Side-chain swaps in a minibinder against adenosylmethionine decarboxylase

The starting design was a 63-residue minibinder that laid its second and third helices across the strands and neighbouring loops of its target, adenosylmethionine decarboxylase. All structures and outcomes here were computed rather than measured, with each effect resting on a prediction of the interface.

Target sequence: MNVMPANPILDSNTFGMEVVLDLYDCNPETIRSKEKLQEYTRELCQVIEMTPYGAPFAERFGLNEAKTAGYSIVQLIETSSITGHFSEEWNSAYINIFSCREFDPEQAAEFSKNFFEANRVETTLHVRK

Starting binder sequence: MGEYGLPEDFFRRYPAIGAGFERIARAILEQAAEEGIPPDRARAMAQHVLRALYVRFRSKVAR

Predicted complex (target, then binder):
């Protein structure tokens, strides 16, 4: 039995929700570490109370363009996905959390800001129909 | 990448990004298969993921 929030974001006319997190001034060692990014992804799943399918994917690419170099992450979840790209040029993180199940966007944002030791997080919520 | 509705010209212009997207797509489909996710649903998951990443890379190279 799932616990419903007091003010649910999702209803029967929606496919899900997507939270976009833009993190700035992240710890440069963290965003360059495959192990730390996999750890972040697993812990984020716990924060949003979702069970991952298998291990998180983390690969560094975009290397022939300095402005795109950095890791990308993917975690599949039964009803959801986590994706992200980490810019080494700007020490920034761009994270998308899509879910057919409701989760707390502010809790995800606060966790992410703390994990990456970012100075600022910008949170955007999209309700998908 | 055309099979996911993404512009092939972009990935021809930026082959390192294209190679990364191909690895991501393969990883998604392989993991979905291991989990017993139907192929049509697995492709939809891959499309969603790749579109999200594409928007980020498109913005970065457009500057």
């Amino acid at each position: 039995m799932n616990v419903m929030p007091a003010n649910p974001i999702l209803d029967s006319n929606t496919f899900g929700m997507e939270v976009v997190l833009d993190l700035y001034d992240c710890n440069p060692e963290t965003i360059r570490s495959k192990e730390k990014l996999q750890e972040y992804t697993r812990e984020l799943c716990q924060v949003i109370e979702m069970t991952p399918y298998g291990a998180p994917f983390a690969e560094r690419f975009g290397l022939n363009e300095a402005k795109t170099a950095g890791y990308s992450i993917v975690q599949l979840i039964e009803t959801s996905s986590i994706t992200g790209h980490f810019s080494e040029e700007w020490n920034s993180a761009y994270i998308n959390i899509f879910s057919c199940r409701e989760f707390d966007p502010e809790q995800a944002a606060e966790f992410s800001k703390n994990f990456f030791e970012a100075n600022r997080v910008e949170t955007t919520l999209h309700v998908r129909k | 990448m055309g099979e996911y509705g993404l512009p092939e010209d972009f990935f021809r212009r930026y082959p390192a990004i294209g190679a990364g997207f191909e690895r991501i797509a393969r990883a998604i489909l392989e993991q979905a298969a291991e989990e017993g996710i139907p192929p049509d649903r697995a492709r939809a998951m891959a499309q969603h993921v790749l579109r999200a990443l594409y928007v980020r890379f498109r913005s970065k190279v457009a500057r």

From helix 2, the binder's Phe21, Ile24 and Ile28 covered a hydrophobic patch formed by target Phe57, Phe61, Val74 and Leu76. From helix 3, the binder's own Phe57 met target Phe61, and its Arg56 formed a salt bridge with target Asp22. Each mutant was built on, and compared with, the best binder so far, called the template.

The first mutant carried Ala27His in helix 2, where the alanine had rested against target Phe57. The result was a large predicted gain, and this became the template. The histidine kept that contact and added a hydrogen bond to the backbone of target Ala55. Its ring probably covered surface that a methyl group could not reach.

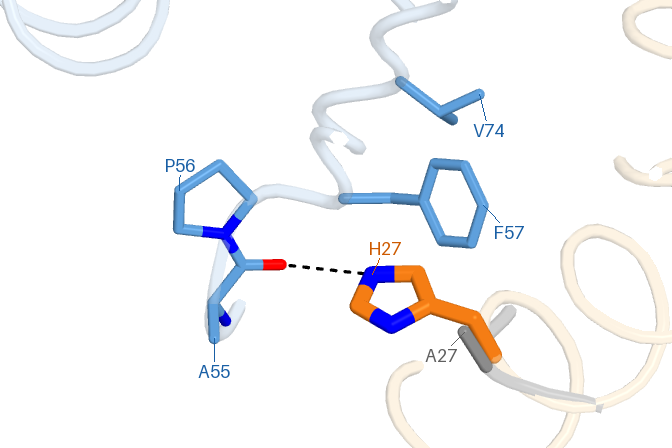
Ala27His is shown with target Ala55, Pro56, Phe57 and Val74, with the old side chain gray, the new one orange and the target's residues blue. Here and below, any dashes link polar atoms that lie close in one sampled model; the description keeps to bonds found in a majority of the models.

Next came Phe21Val, Ile28Phe and Arg63Tyr. Phe21 had touched target Phe61, Ile28 had met target Val74 and Leu76, and the terminal Arg63 had grazed target Lys67 and Trp90. Together they brought a large predicted loss. The binder could not be placed reliably, though shrinking one hydrophobic side chain while enlarging another may have spoiled the fit.

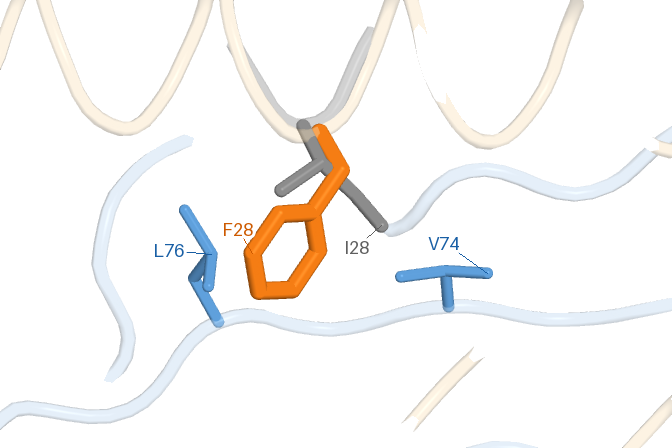
Ile28Phe is shown beside target Val74 and Leu76.

Another mutant combined Arg23Asn, His27Ser and Arg56Pro. In helix 2, Arg23 had paired with target Glu59 and, like His27, leaned on target Phe57, while Arg56 had contacted target Asp22 and Tyr94. The predicted loss was large, and no dependable complex emerged. Two salt-bridging residues and a ring were gone, and proline tends to disrupt helices, so any of the swaps could have contributed.

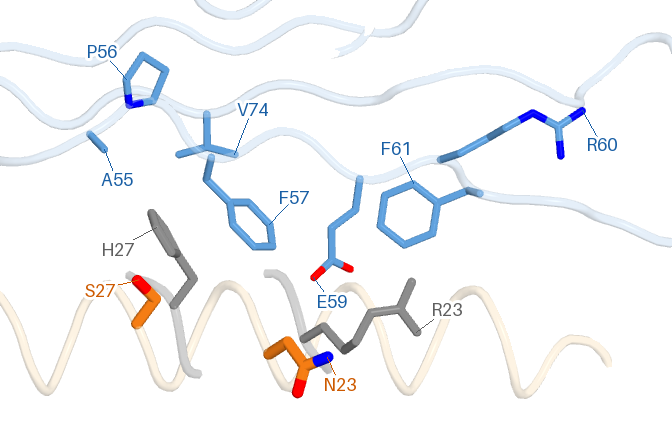
His27Ser and Arg23Asn appear with target Ala55, Phe57 and Glu59.

Arg23Val and His27Glu changed the same two helix 2 residues, which had engaged target Ala55, Phe57 and Glu59. A large predicted loss followed. The binder's placement was uncertain, but removing a positive charge and adding a negative one near target Glu59 was plausibly unfavorable.

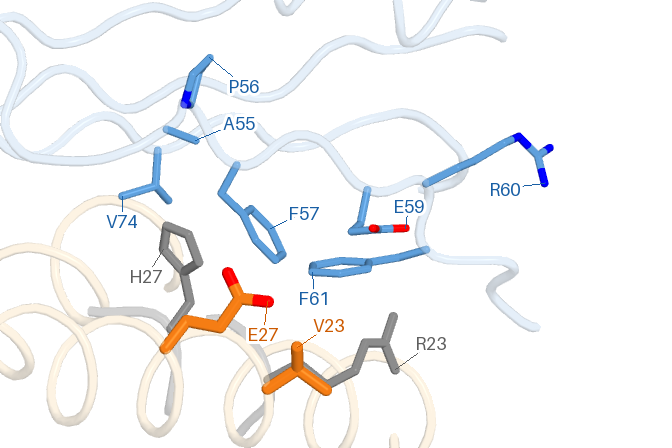
His27Glu and Arg23Val are drawn near target Ala55, Phe57 and Glu59.

Toward the binder's C-terminus, Ala52Gln, Phe57Glu and Arg63Lys came together. The phenylalanine had nestled among target Phe61, Thr68 and His85, whereas Ala52 had only brushed target Asn96, and Arg63 target Lys67 and Trp90. This mutant showed a large predicted loss and had no trustworthy binding arrangement. Putting a carboxylate in an aromatic site was a likely cause, although that swap was not isolated.

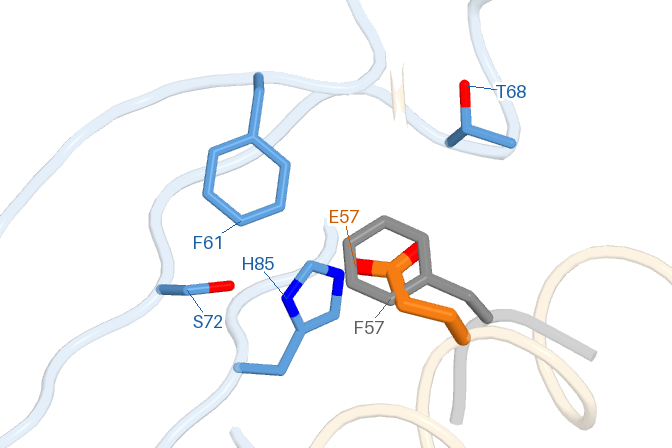
The binder's Phe57Glu is shown among target Phe61, Thr68, Ser72 and His85.

Arg23Ile was tried alone, replacing the arginine that lay on target Phe57 and paired with target Glu59. It gave a large predicted loss. Isoleucine still touched the phenylalanine, but the salt bridge vanished, as did the hydrogen bond from binder His27. Hydrophobic contact apparently could not replace the charge pair.

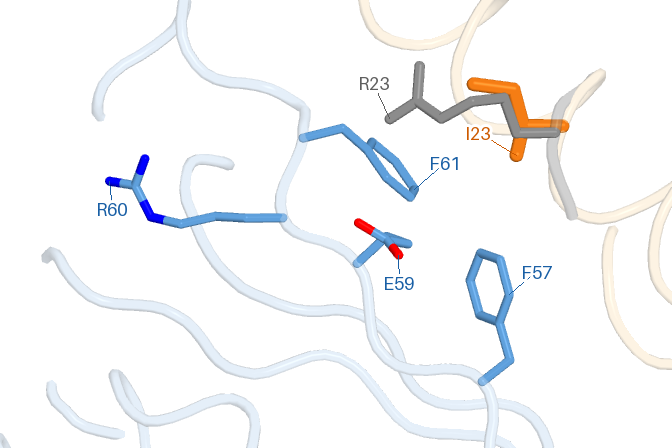
Arg23Ile appears beside target Phe57, Glu59 and Phe61.

Glu35Phe was paired with His48Gln. Glu35, at the end of helix 2, had touched target Tyr53 and bonded to the Gly54 backbone; His48, in helix 3, had bonded to target Glu18 and lain against Phe98. The prediction was essentially unchanged, and the template stayed. Phenylalanine covered the same loop, while glutamine kept the Phe98 contact and bonded to target Ser80 instead, suggesting an even trade.

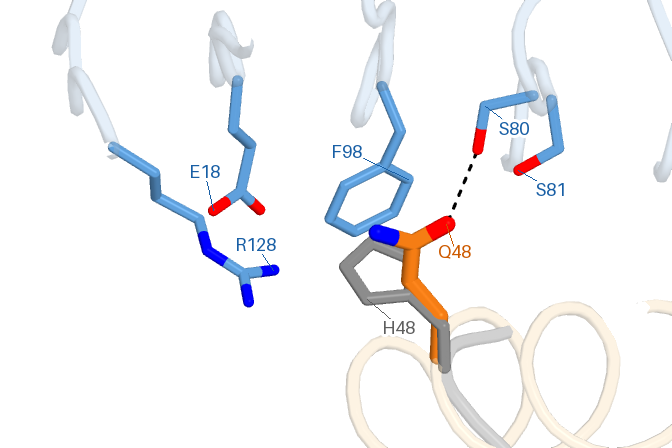
His48Gln is drawn with target Glu18, Ser80 and Phe98.

His27Phe replaced the ring that touched target Phe57 and bonded to the Ala55 backbone. There was neither a predicted gain nor a loss, so histidine remained. Phenylalanine gave up the hydrogen bond but contacted target Pro56, Phe57 and Val74. Since both rings did better than alanine, filling this space seemed to matter more than that particular bond.

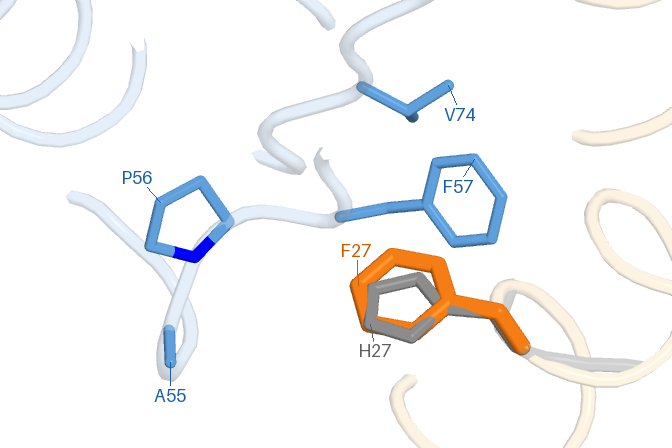
His27Phe is shown with target Ala55, Pro56, Phe57 and Val74.

Tyr14Ala altered the loop before helix 2, where the tyrosine had lain against target Glu65. The outcome was a large predicted loss. Alanine only skimmed target Asn64, and binder Glu35, Leu53 and Lys60 lost contacts elsewhere. The local contact hardly explained so much; the tyrosine may also have supported the binder's shape.

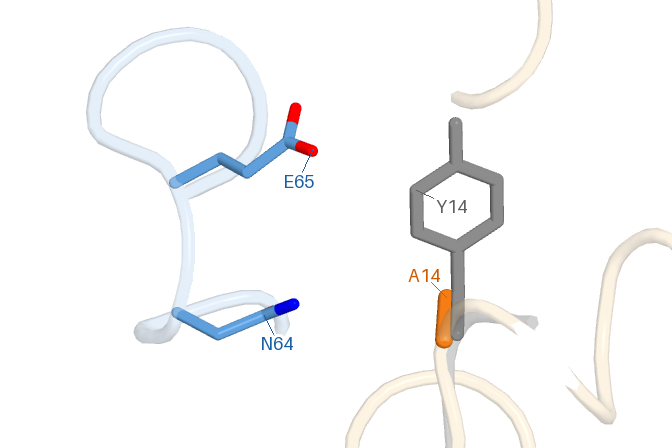
Tyr14Ala appears next to target Asn64 and Glu65.

Gln31Val and Lys60Leu changed one residue in each contacting helix. Gln31 had touched target Gly54 and bonded to the Ala55 backbone, while Lys60 had touched target Thr68 and bonded to Ser87. The pair produced a predicted gain and became the template. Valine now met target Tyr53 and Leu76, and leucine met target Trp90 and Tyr94. Nonpolar side chains probably suited these largely aromatic neighbours, though neither swap could be credited alone.

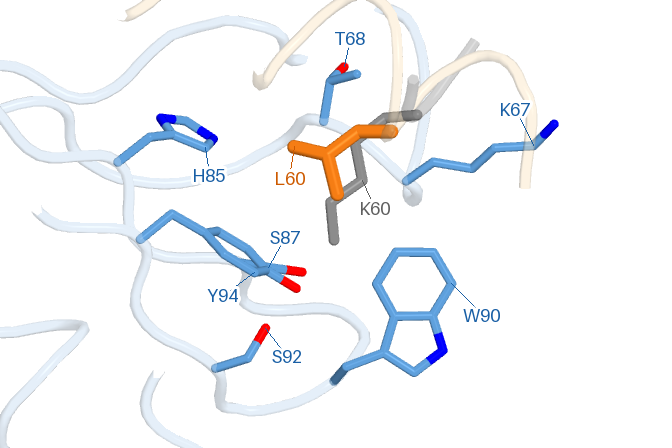
Lys60Leu is shown among target Thr68, Ser87, Trp90 and Tyr94.

The next mutant carried His27Ala and Phe57Lys. The histidine had engaged target Ala55 and Phe57, and the binder's phenylalanine had contacted target Phe61, Thr68 and His85. A large predicted loss resulted. Alanine lost the Ala55 bond, while lysine still reached Phe61 and His85 and bonded to the Thr68 backbone. Returning to alanine might have been enough to explain the outcome, leaving the lysine's share unclear.

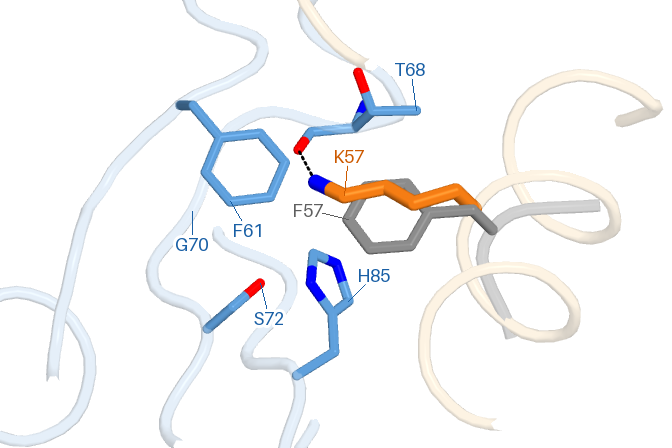
The binder's Phe57Lys is drawn with target Phe61, Thr68 and His85.

His27Phe then returned alongside Val61Leu. His27 had held its Ala55 and Phe57 contacts on the target, and Val61, ending helix 3, had bonded through its backbone to target Lys67. The prediction held level, and neither swap was kept. The new ring lay on target Phe57 and leucine reached target Glu65 and Thr68, perhaps offsetting contacts lost along helix 2.

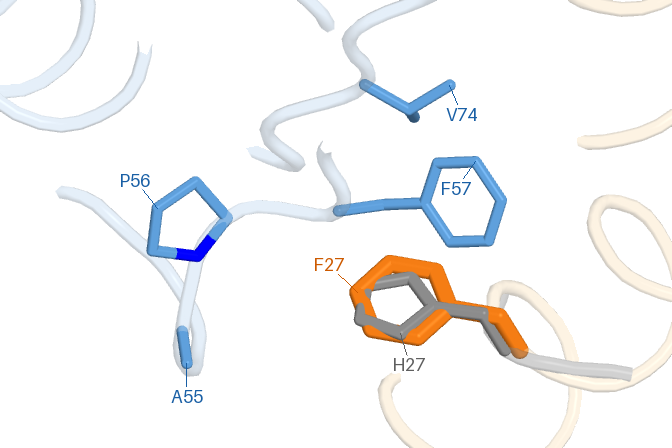
His27Phe appears near target Ala55, Pro56, Phe57 and Val74.

Glu35Val came with Arg63Gly. Glu35 had rested on target Tyr53, and Arg63 had contacted target Lys67, Trp90 and Tyr94. No appreciable change was predicted, and the template stood. Valine preserved the Tyr53 contact while glycine scarcely reached Lys67, suggesting that the terminal arginine contributed little.

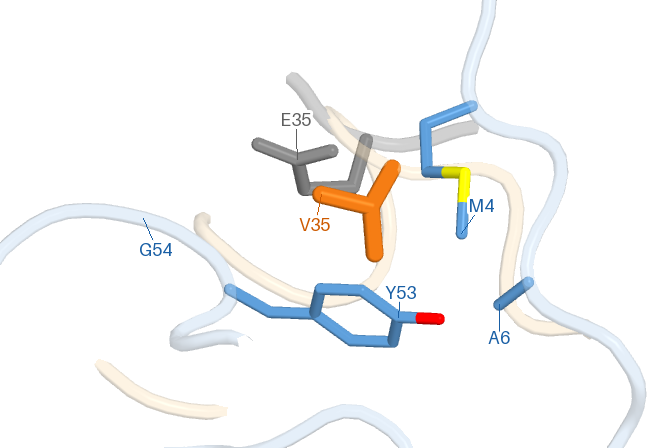
Glu35Val is shown beside target Tyr53 and Gly54.

Gly20Lys added a side chain in helix 2, where glycine had made only glancing contact with target Phe57 and Phe61. The predicted effect was neutral, so glycine stayed. Lysine lay along target Phe61 and bonded to Ser72 and the Gly70 backbone. However, binder Phe21 and Ile24 lost their contact with Phe61, so the new interactions may simply have displaced old ones.

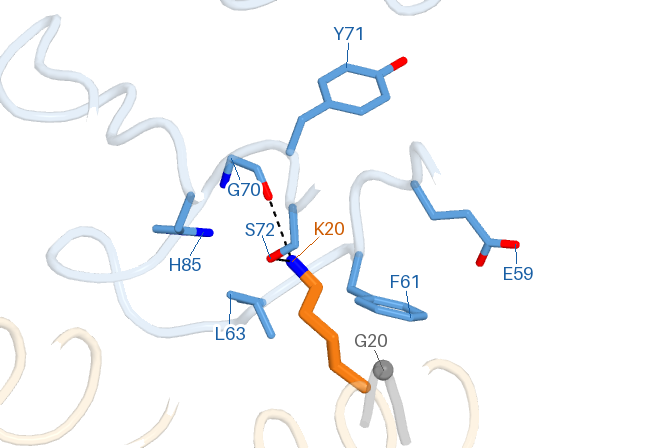
Gly20Lys is drawn among target Phe61, Gly70 and Ser72.

Val61Arg replaced the valine whose backbone bonded to target Lys67. It came out about even with the template and was not carried forward. Arginine kept that bond, touched target Thr68 and formed a salt bridge with target Glu65. Contacts lost elsewhere, including that of binder Leu60 with target Trp90, may have cancelled any benefit.

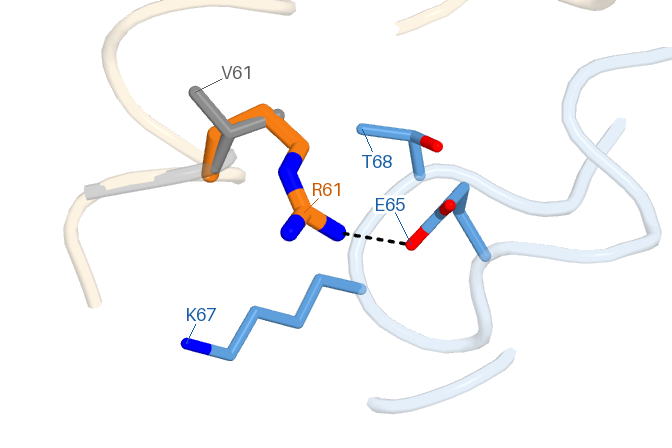
Val61Arg appears with target Glu65, Lys67 and Thr68.

Ala16Asp, Met45Thr and His48Gln were made together. Ala16, early in helix 2, had touched target Asn64; in helix 3, Met45 had met target Leu76, and His48 target Phe98. A predicted gain made this the template. Aspartate bonded to the backbone of target Leu63 and Asn64, threonine made only faint contact, and glutamine bonded to target Ser80. Backbone amides suit a carboxylate, making the aspartate a plausible contributor, but the swaps were not separated.

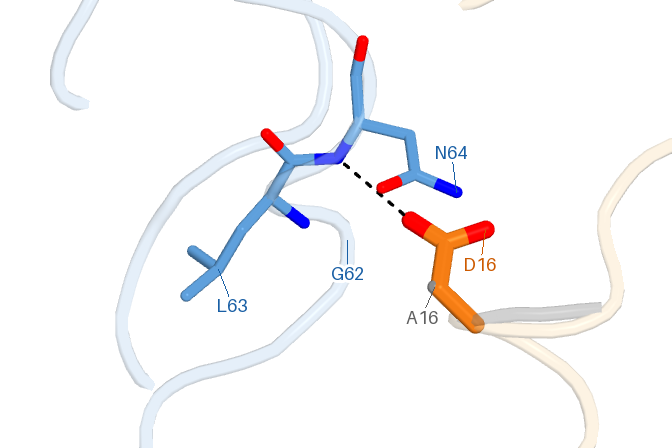
Ala16Asp is shown beside target Gly62, Leu63 and Asn64.

Leu53Arg was combined with Arg63Ser. Leu53, in helix 3, had rested on target Thr83, and Arg63 had contacted target Trp90 and Tyr94. The prediction barely moved, and the template was retained. The new arginine bonded to target Thr83 and Asn96, and the serine's backbone to target Lys67. Those bonds perhaps just repaid the cost of bringing a charge into the interface.

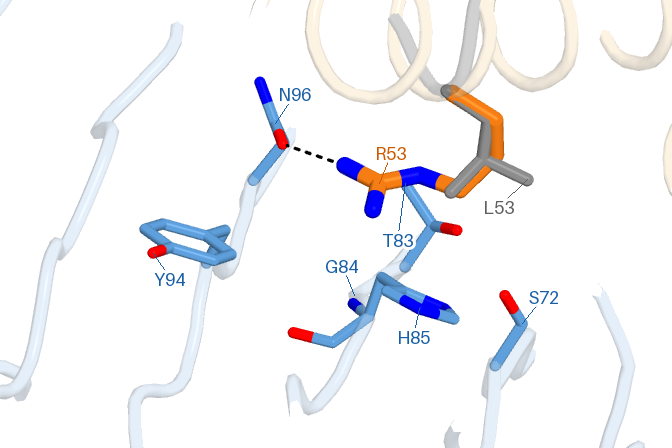
Leu53Arg is drawn with target Thr83, Gly84 and Asn96.

The best design overall thus carried Ala16Asp, Ala27His, Gln31Val, Met45Thr, His48Gln and Lys60Leu. It showed a large predicted gain over the start, with a confidently modelled interface.

Final binder sequence: MGEYGLPEDFFRRYPDIGAGFERIARHILEVAAEEGIPPDRARATAQQVLRALYVRFRSLVAR

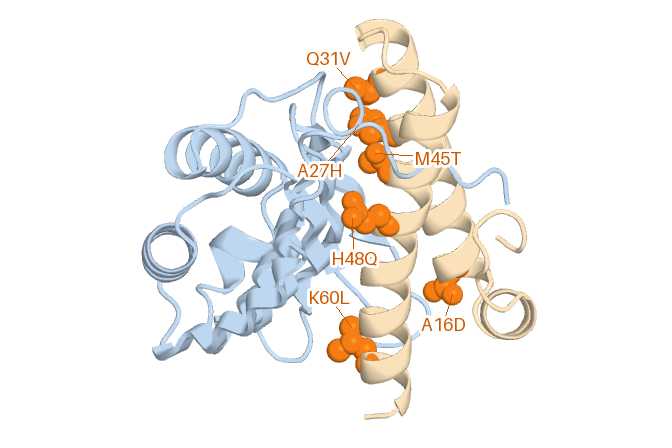
The whole final complex is shown with the target pale blue, the binder pale orange and the side chains that differ from the start as orange spheres.

Against this target, the predictions favored a hydrophobic centre, with binder Phe21, Ile24, Ile28, Val49 and Phe57 covering the strands. Beside it, the clearest preferences on the binder were arginine at 23 opposite target Glu59, a histidine or phenylalanine ring at 27 against target Phe57, and tyrosine over alanine at 14. With support only from combined swaps, they also favored nonpolar residues at 31 and 60, and aspartate at 16 together with threonine at 45 and glutamine at 48. The best design kept Arg56 paired with target Asp22, while binder positions 20, 35, 53, 61 and 63 accepted some changes without benefit.

The predictions argued against removing the charge at binder position 23 or trimming the rings at 14 and 27. Less certainly, because other swaps came along, they disfavored resizing the hydrophobic residues at 21 and 28, a proline at 56, and a charge at 57.